The target was the flagellar protein FliT from Paraburkholderia, a small, mostly helical protein.

Target sequence: MNKPDLLRRVLDLTLQMEHAAQMDDWQSAARLTRERNPLLMSLGRPKSPEALAAIERIRNVTVAVNQRAETACSELSAEYRAAMSKTSGVAAYQRGAGF

Starting binder, a minibinder of 94 residues: SIEVLEEIKEIIEELIEIIEKLEKELKKVERELKEAERELKKAGGSERKRVKQKIRIKKLYRRFLKIMIFIFSVILDFFLILYAFVKEAIEENQ

The site was a long, largely helical surface, running from target R45 past L40 and T33, through a hydrophobic patch around W26 and A69, and on to Y80 and T87. The binder laid its second helix along it, with binder I67 and F70 in the central patch, while E23 on its first helix formed a salt bridge with target R34. All structures and outcomes here were computed, and none was tested by experiment.

The S73L mutant was predicted to bind more tightly than the starting design. Midway along the binder's second helix, serine had touched only target T33, whereas leucine also reached A30 and R34. Binder M68 gained a contact with target C73 as well. The longer side chain probably covered helical surface that serine had left open, and this mutant became the running best.

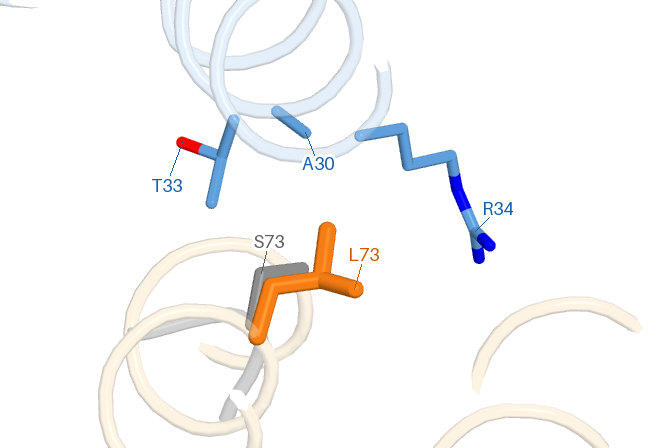
S73L beside target A30, T33 and R34, with the old side chain in gray, the new one in orange and target residues in blue. Here and below, any dashes link polar atoms that lie close in one sampled model; some don't hold up in repeat predictions, and the text doesn't count them.

Where Q53H was made, predicted affinity was preserved. Histidine kept the glutamine's contact with target T87 and added a hydrogen bond to it, while binder Y61 lost touch with target A97. A hydrogen bond at the rim competes with water, which may explain the lack of benefit. The edit was not kept.

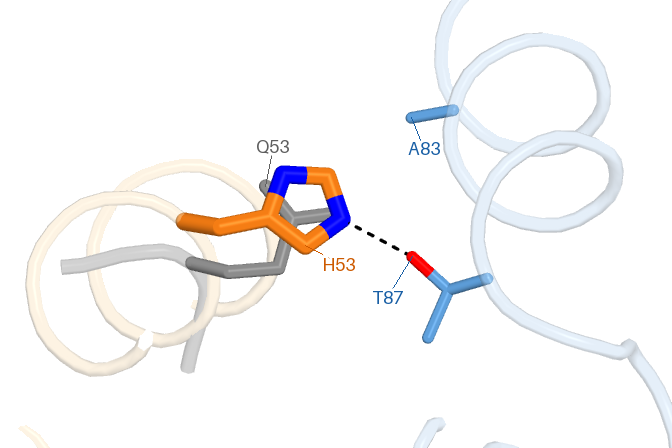
Q53H with target A83 and T87.

R56Y+D77S on the binder sent computed binding up against the running best. Arginine at 56 had only grazed target A83, but tyrosine lay against target E79 and hydrogen-bonded to it. At 77, serine gave up the aspartate's salt bridge with target R36 and its contact with L40, keeping the hydrogen bond to N37. Binder L80 and A84 gained contacts with target N37 and M41 respectively, and binder Y61 lost target A97.

The ring may have added useful packing, and the smaller serine may have let the helix settle closer, but neither edit was tested alone. Both were carried forward with S73L.

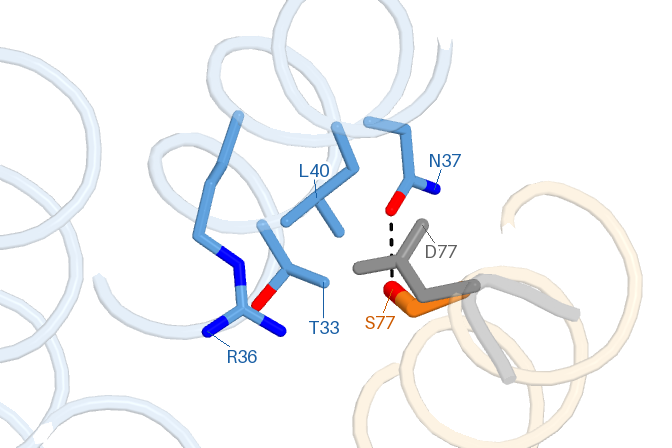
D77S among target T33, R36, N37 and L40.

Swapping in Q53H on this new background left an equally good binder in the prediction. Glutamine had hardly reached target A83 and T87. Histidine rested on A83 and hydrogen-bonded to its backbone and to T87. Extra polar contacts at this end again brought no clear gain, so glutamine stayed.

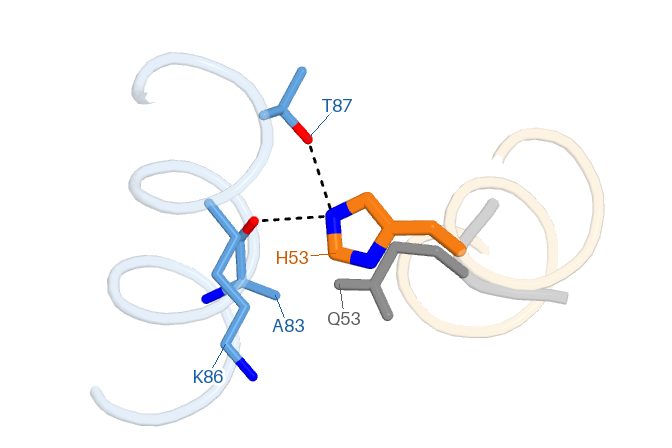
Q53H near target A83, K86 and T87.

The L60I mutant was expected to bind about as tightly as the running best. Both isomers lay against target E79 and Y80, suggesting that this surface accepted either branching pattern. Binder Q53 gained a contact with target T87, and binder F85 lost one with target G44. Leucine was retained.

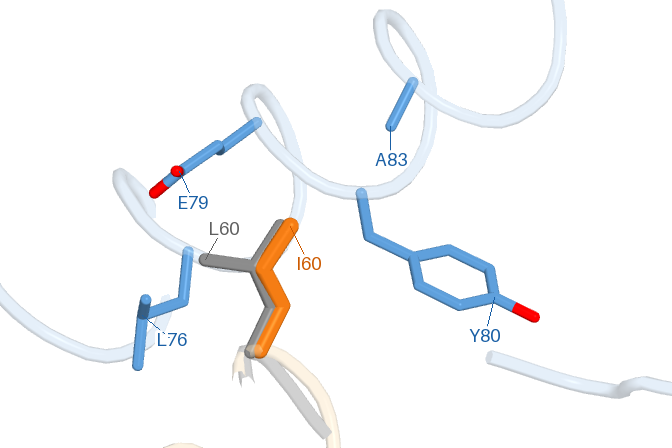
L60I with target L76, E79, Y80 and A83.

With S77E+I81V, modelled affinity fell. Glutamate traded the serine's hydrogen bond to target N37 for a salt bridge with R36 and contact with L40. Valine only brushed target L40 and M41, where isoleucine had sat against L40. Binder L73, L80 and A84 also lost their respective contacts with target T33, N37 and M41.

The new salt bridge apparently could not make up for looser packing along this stretch. A bulkier residue at 77, a shorter one at 81 or the two together could have been responsible, and both edits were dropped.

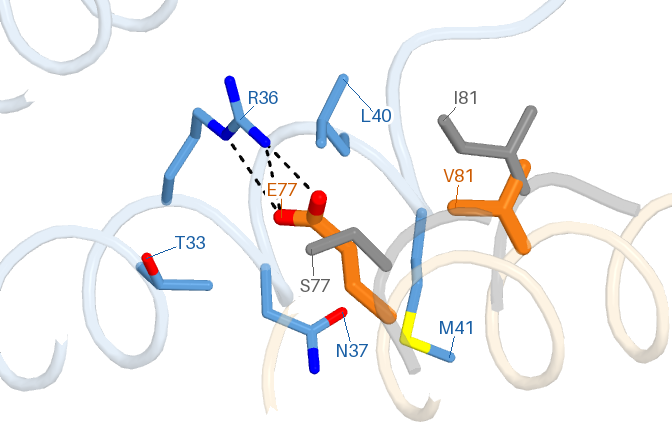
S77E+I81V facing target T33, R36, N37, L40 and M41.

E35K+Y61K left predicted binding level with the running best. Binder position 35, on the first helix, had no stable contact with the target under either charge. Lysine at 61 touched target F99 as tyrosine had, perhaps through its aliphatic stem, and binder Q53 picked up target T87. Neither edit was adopted.

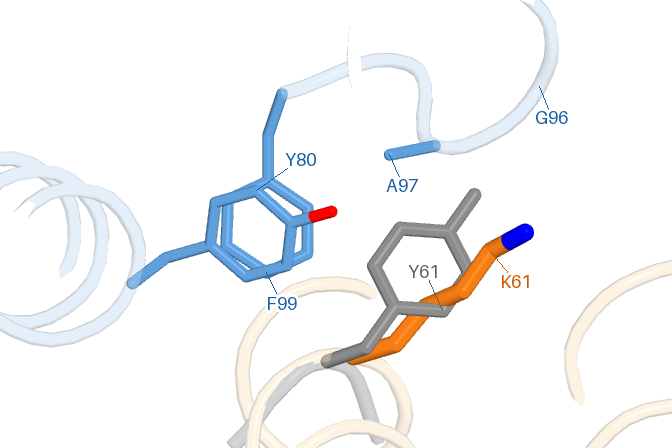
Y61K near target Y80, G96, A97 and F99.

Putting in I67V gave a binder of much the same computed strength. Valine met the same target residues as isoleucine, namely W26, A69, A72 and C73. The central patch seemed to tolerate a slightly smaller hydrophobic side chain here, but with nothing gained, isoleucine remained.

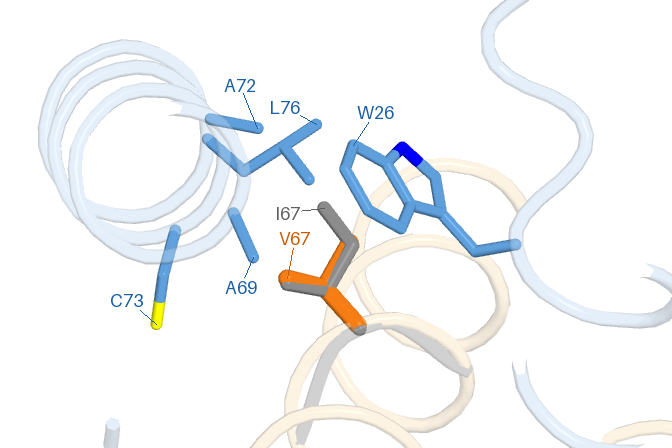
I67V surrounded by target W26, A69, A72, C73 and L76.

The Q53H+A84G mutant was predicted to hold the target about as well as the running best. Histidine again leaned on target A83 and T87 and hydrogen-bonded to T87, while glycine lost most of the alanine's contact with target M41. Nearby, binder Y83 came against target M41, binder S77 gained a hydrogen bond to target R36, and binder F85 left target G44. These shifts may have offset one another or simply been minor. The pair was set aside.

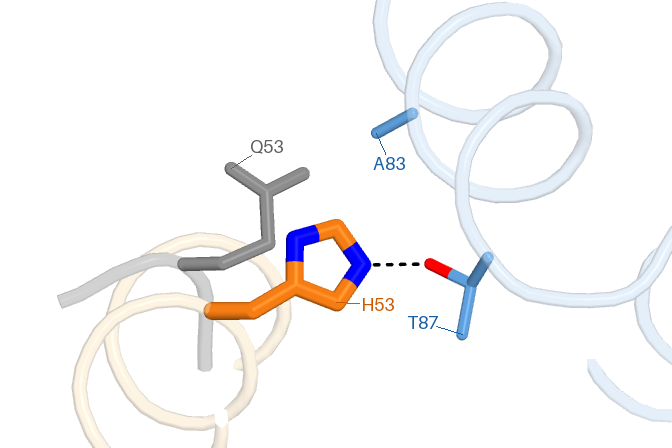
Q53H beside target A83 and T87.

Where I57W was introduced, expected affinity held steady. Isoleucine had touched target Y80, A83 and M84, and tryptophan kept Y80 and A83 but lost M84. Binder L60 gained a contact with target F99. The large ring appeared to rearrange the packing without improving it, and it was not carried forward.

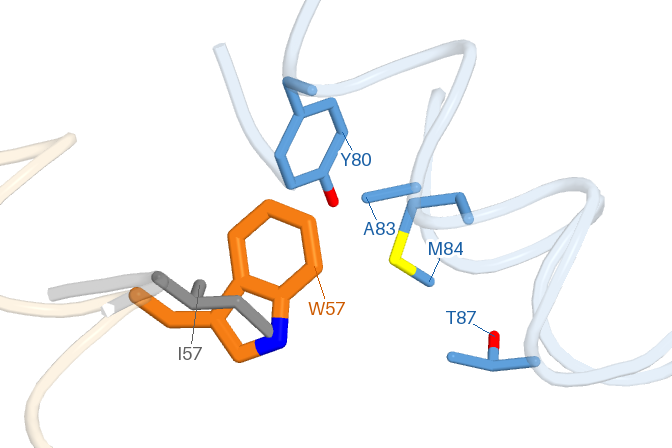
I57W against target Y80, A83, M84 and T87.

With E10K+L60I on the binder, modelled binding was flat against the running best. Position 10, on the binder's first helix, made no lasting contact with the target before or after. Isoleucine at 60 reached target L76 this time, in addition to E79 and Y80, yet the outcome matched that of L60I alone. The running best was unchanged.

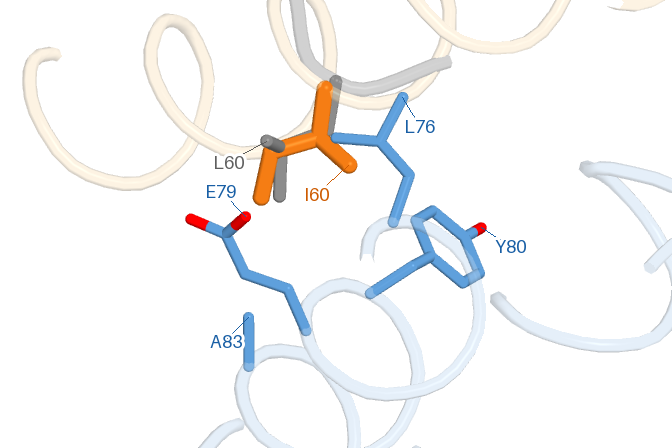
L60I alongside target L76, E79, Y80 and A83.

Swapping in Y61W produced a binder predicted to be about equally good. Tyrosine had rested on target F99, but tryptophan found no stable partner, and binder F64 lost F99 too. That these losses carried no clear cost suggested that the last residue of the target chain contributed little. Tyrosine stayed.

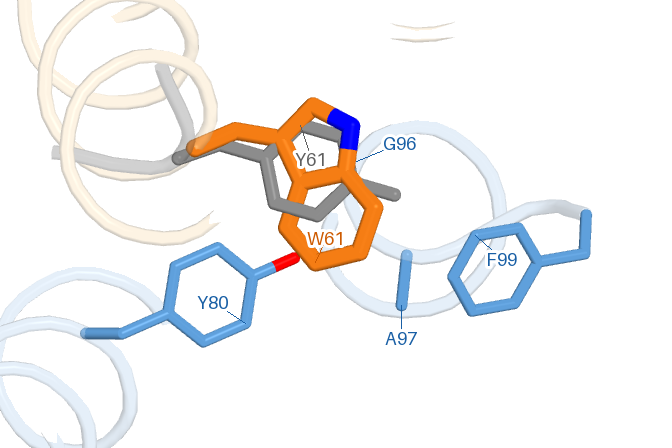
Y61W with target Y80, G96, A97 and F99.

The R63S mutant was computed to bind about as tightly as the running best. Serine still touched target L76. The arginine's salt bridge with target D24, seen in the starting design, was already absent from the running best, so there may have been little to lose. Binder Q53 gained target T87, and binder Y61 met target A97 and hydrogen-bonded to its backbone. The edit was not retained.

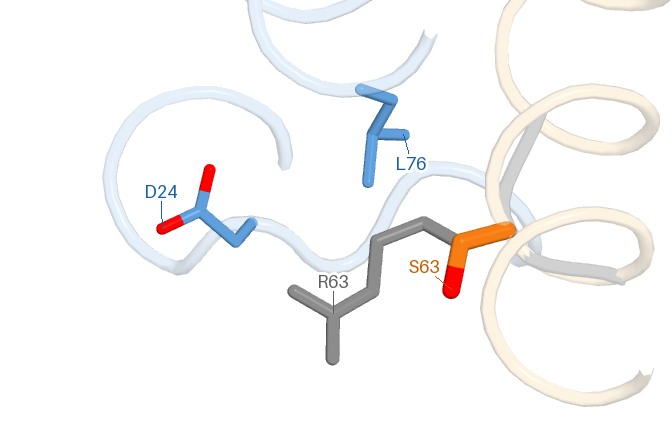
R63S near target D24 and L76.

When Y61V was made, predicted affinity was maintained. Valine kept the contact with target F99 without an aromatic ring. Together with lysine and tryptophan, it indicated that binder position 61 was insensitive to side-chain type, and the running best stood.

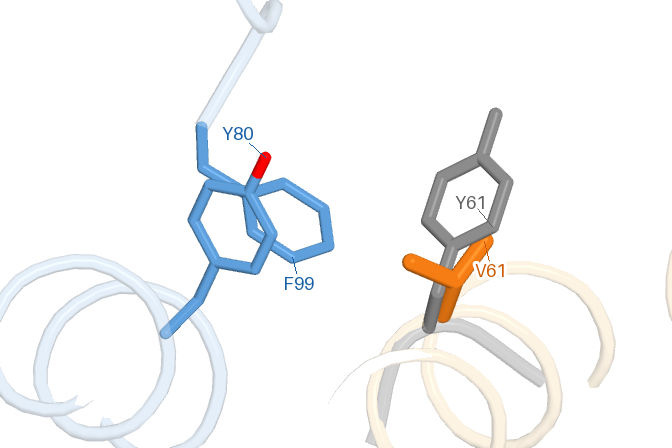
Y61V beside target Y80 and F99.

L73E+I81V kept computed binding on a par with the running best. Glutamate covered target A30, T33 and R34 as leucine had and added a salt bridge with R34, while valine stayed on target L40. Binder Y61 and F85 lost target F99 and G44 respectively, and binder K66 lost its hydrogen bond to target Q27.

Reach may therefore have mattered more at 73 than a purely hydrophobic side chain. The tolerance of I81V here also pointed toward S77E as the likelier cause of the earlier decline, without proving it. Neither edit was kept.

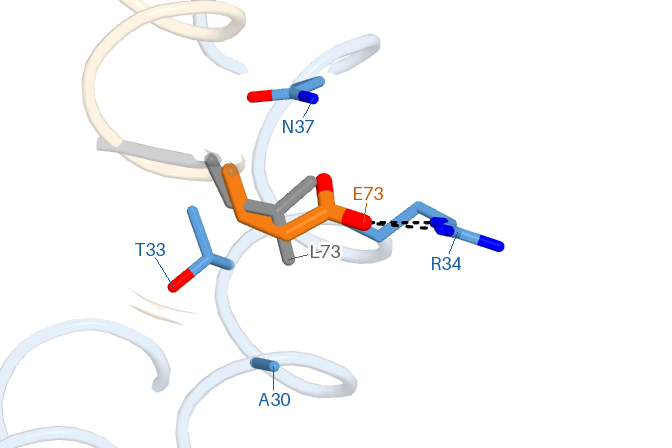
L73E facing target A30, T33, R34 and N37.

Bringing in R63Q+K66W left the binder's expected strength much as it was. Glutamine kept the contact with target L76 and hydrogen-bonded to the backbone of D24. Tryptophan lost the lysine's hydrogen bond to target Q27 but spread over W26, Q27 and A30. The contacts did not explain why this broader coverage brought no gain, and the pair was not adopted.

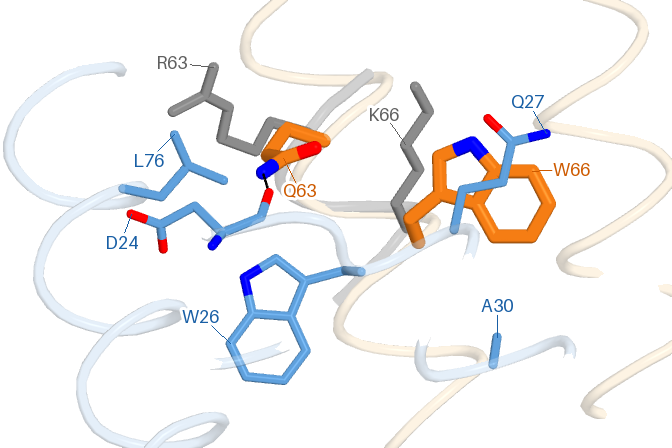
R63Q+K66W with target D24, W26, Q27, A30 and L76.

The best design overall was R56Y+S73L+D77S, which was predicted to bind far better than the start and had a confidently modelled interface.

Final sequence: SIEVLEEIKEIIEELIEIIEKLEKELKKVERELKEAERELKKAGGSERKRVKQKIYIKKLYRRFLKIMIFIFLVILSFFLILYAFVKEAIEENQ

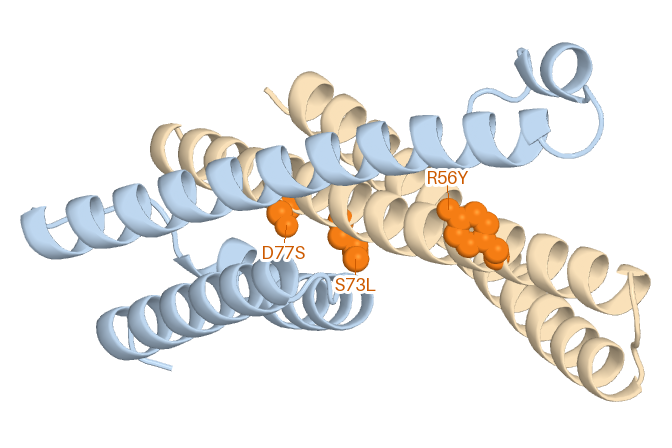
The whole final complex, with the target in pale blue, the binder in pale orange and the side chains changed from the start as orange spheres.

The predictions favored a long helix with a hydrophobic center. Binder F70 and I67 occupied the patch around target W26 and A69, flanked by binder F64, M68 and I71. Binder I57 and L60 covered target Y80, and binder L80, I81 and A84 covered the stretch around target L40 and M41. Salt bridges joined binder E23 to target R34, and binder E88 and E92 to target R45. Many of these positions, including F70, were never edited, so their importance was inferred from contacts alone.

Around that core, the predictions favored a side chain at binder 73 long enough to span target A30 to R34, and tyrosine at 56 against target E79 together with a small polar serine at 77 facing target N37. They disfavored glutamate at 77 combined with valine at 81, which gained a salt bridge but lost neighboring packing. Extra hydrogen bonds at 53 or 63, tryptophan at 57, 61 or 66, and charge reversals away from the interface offered no clear predicted advantage.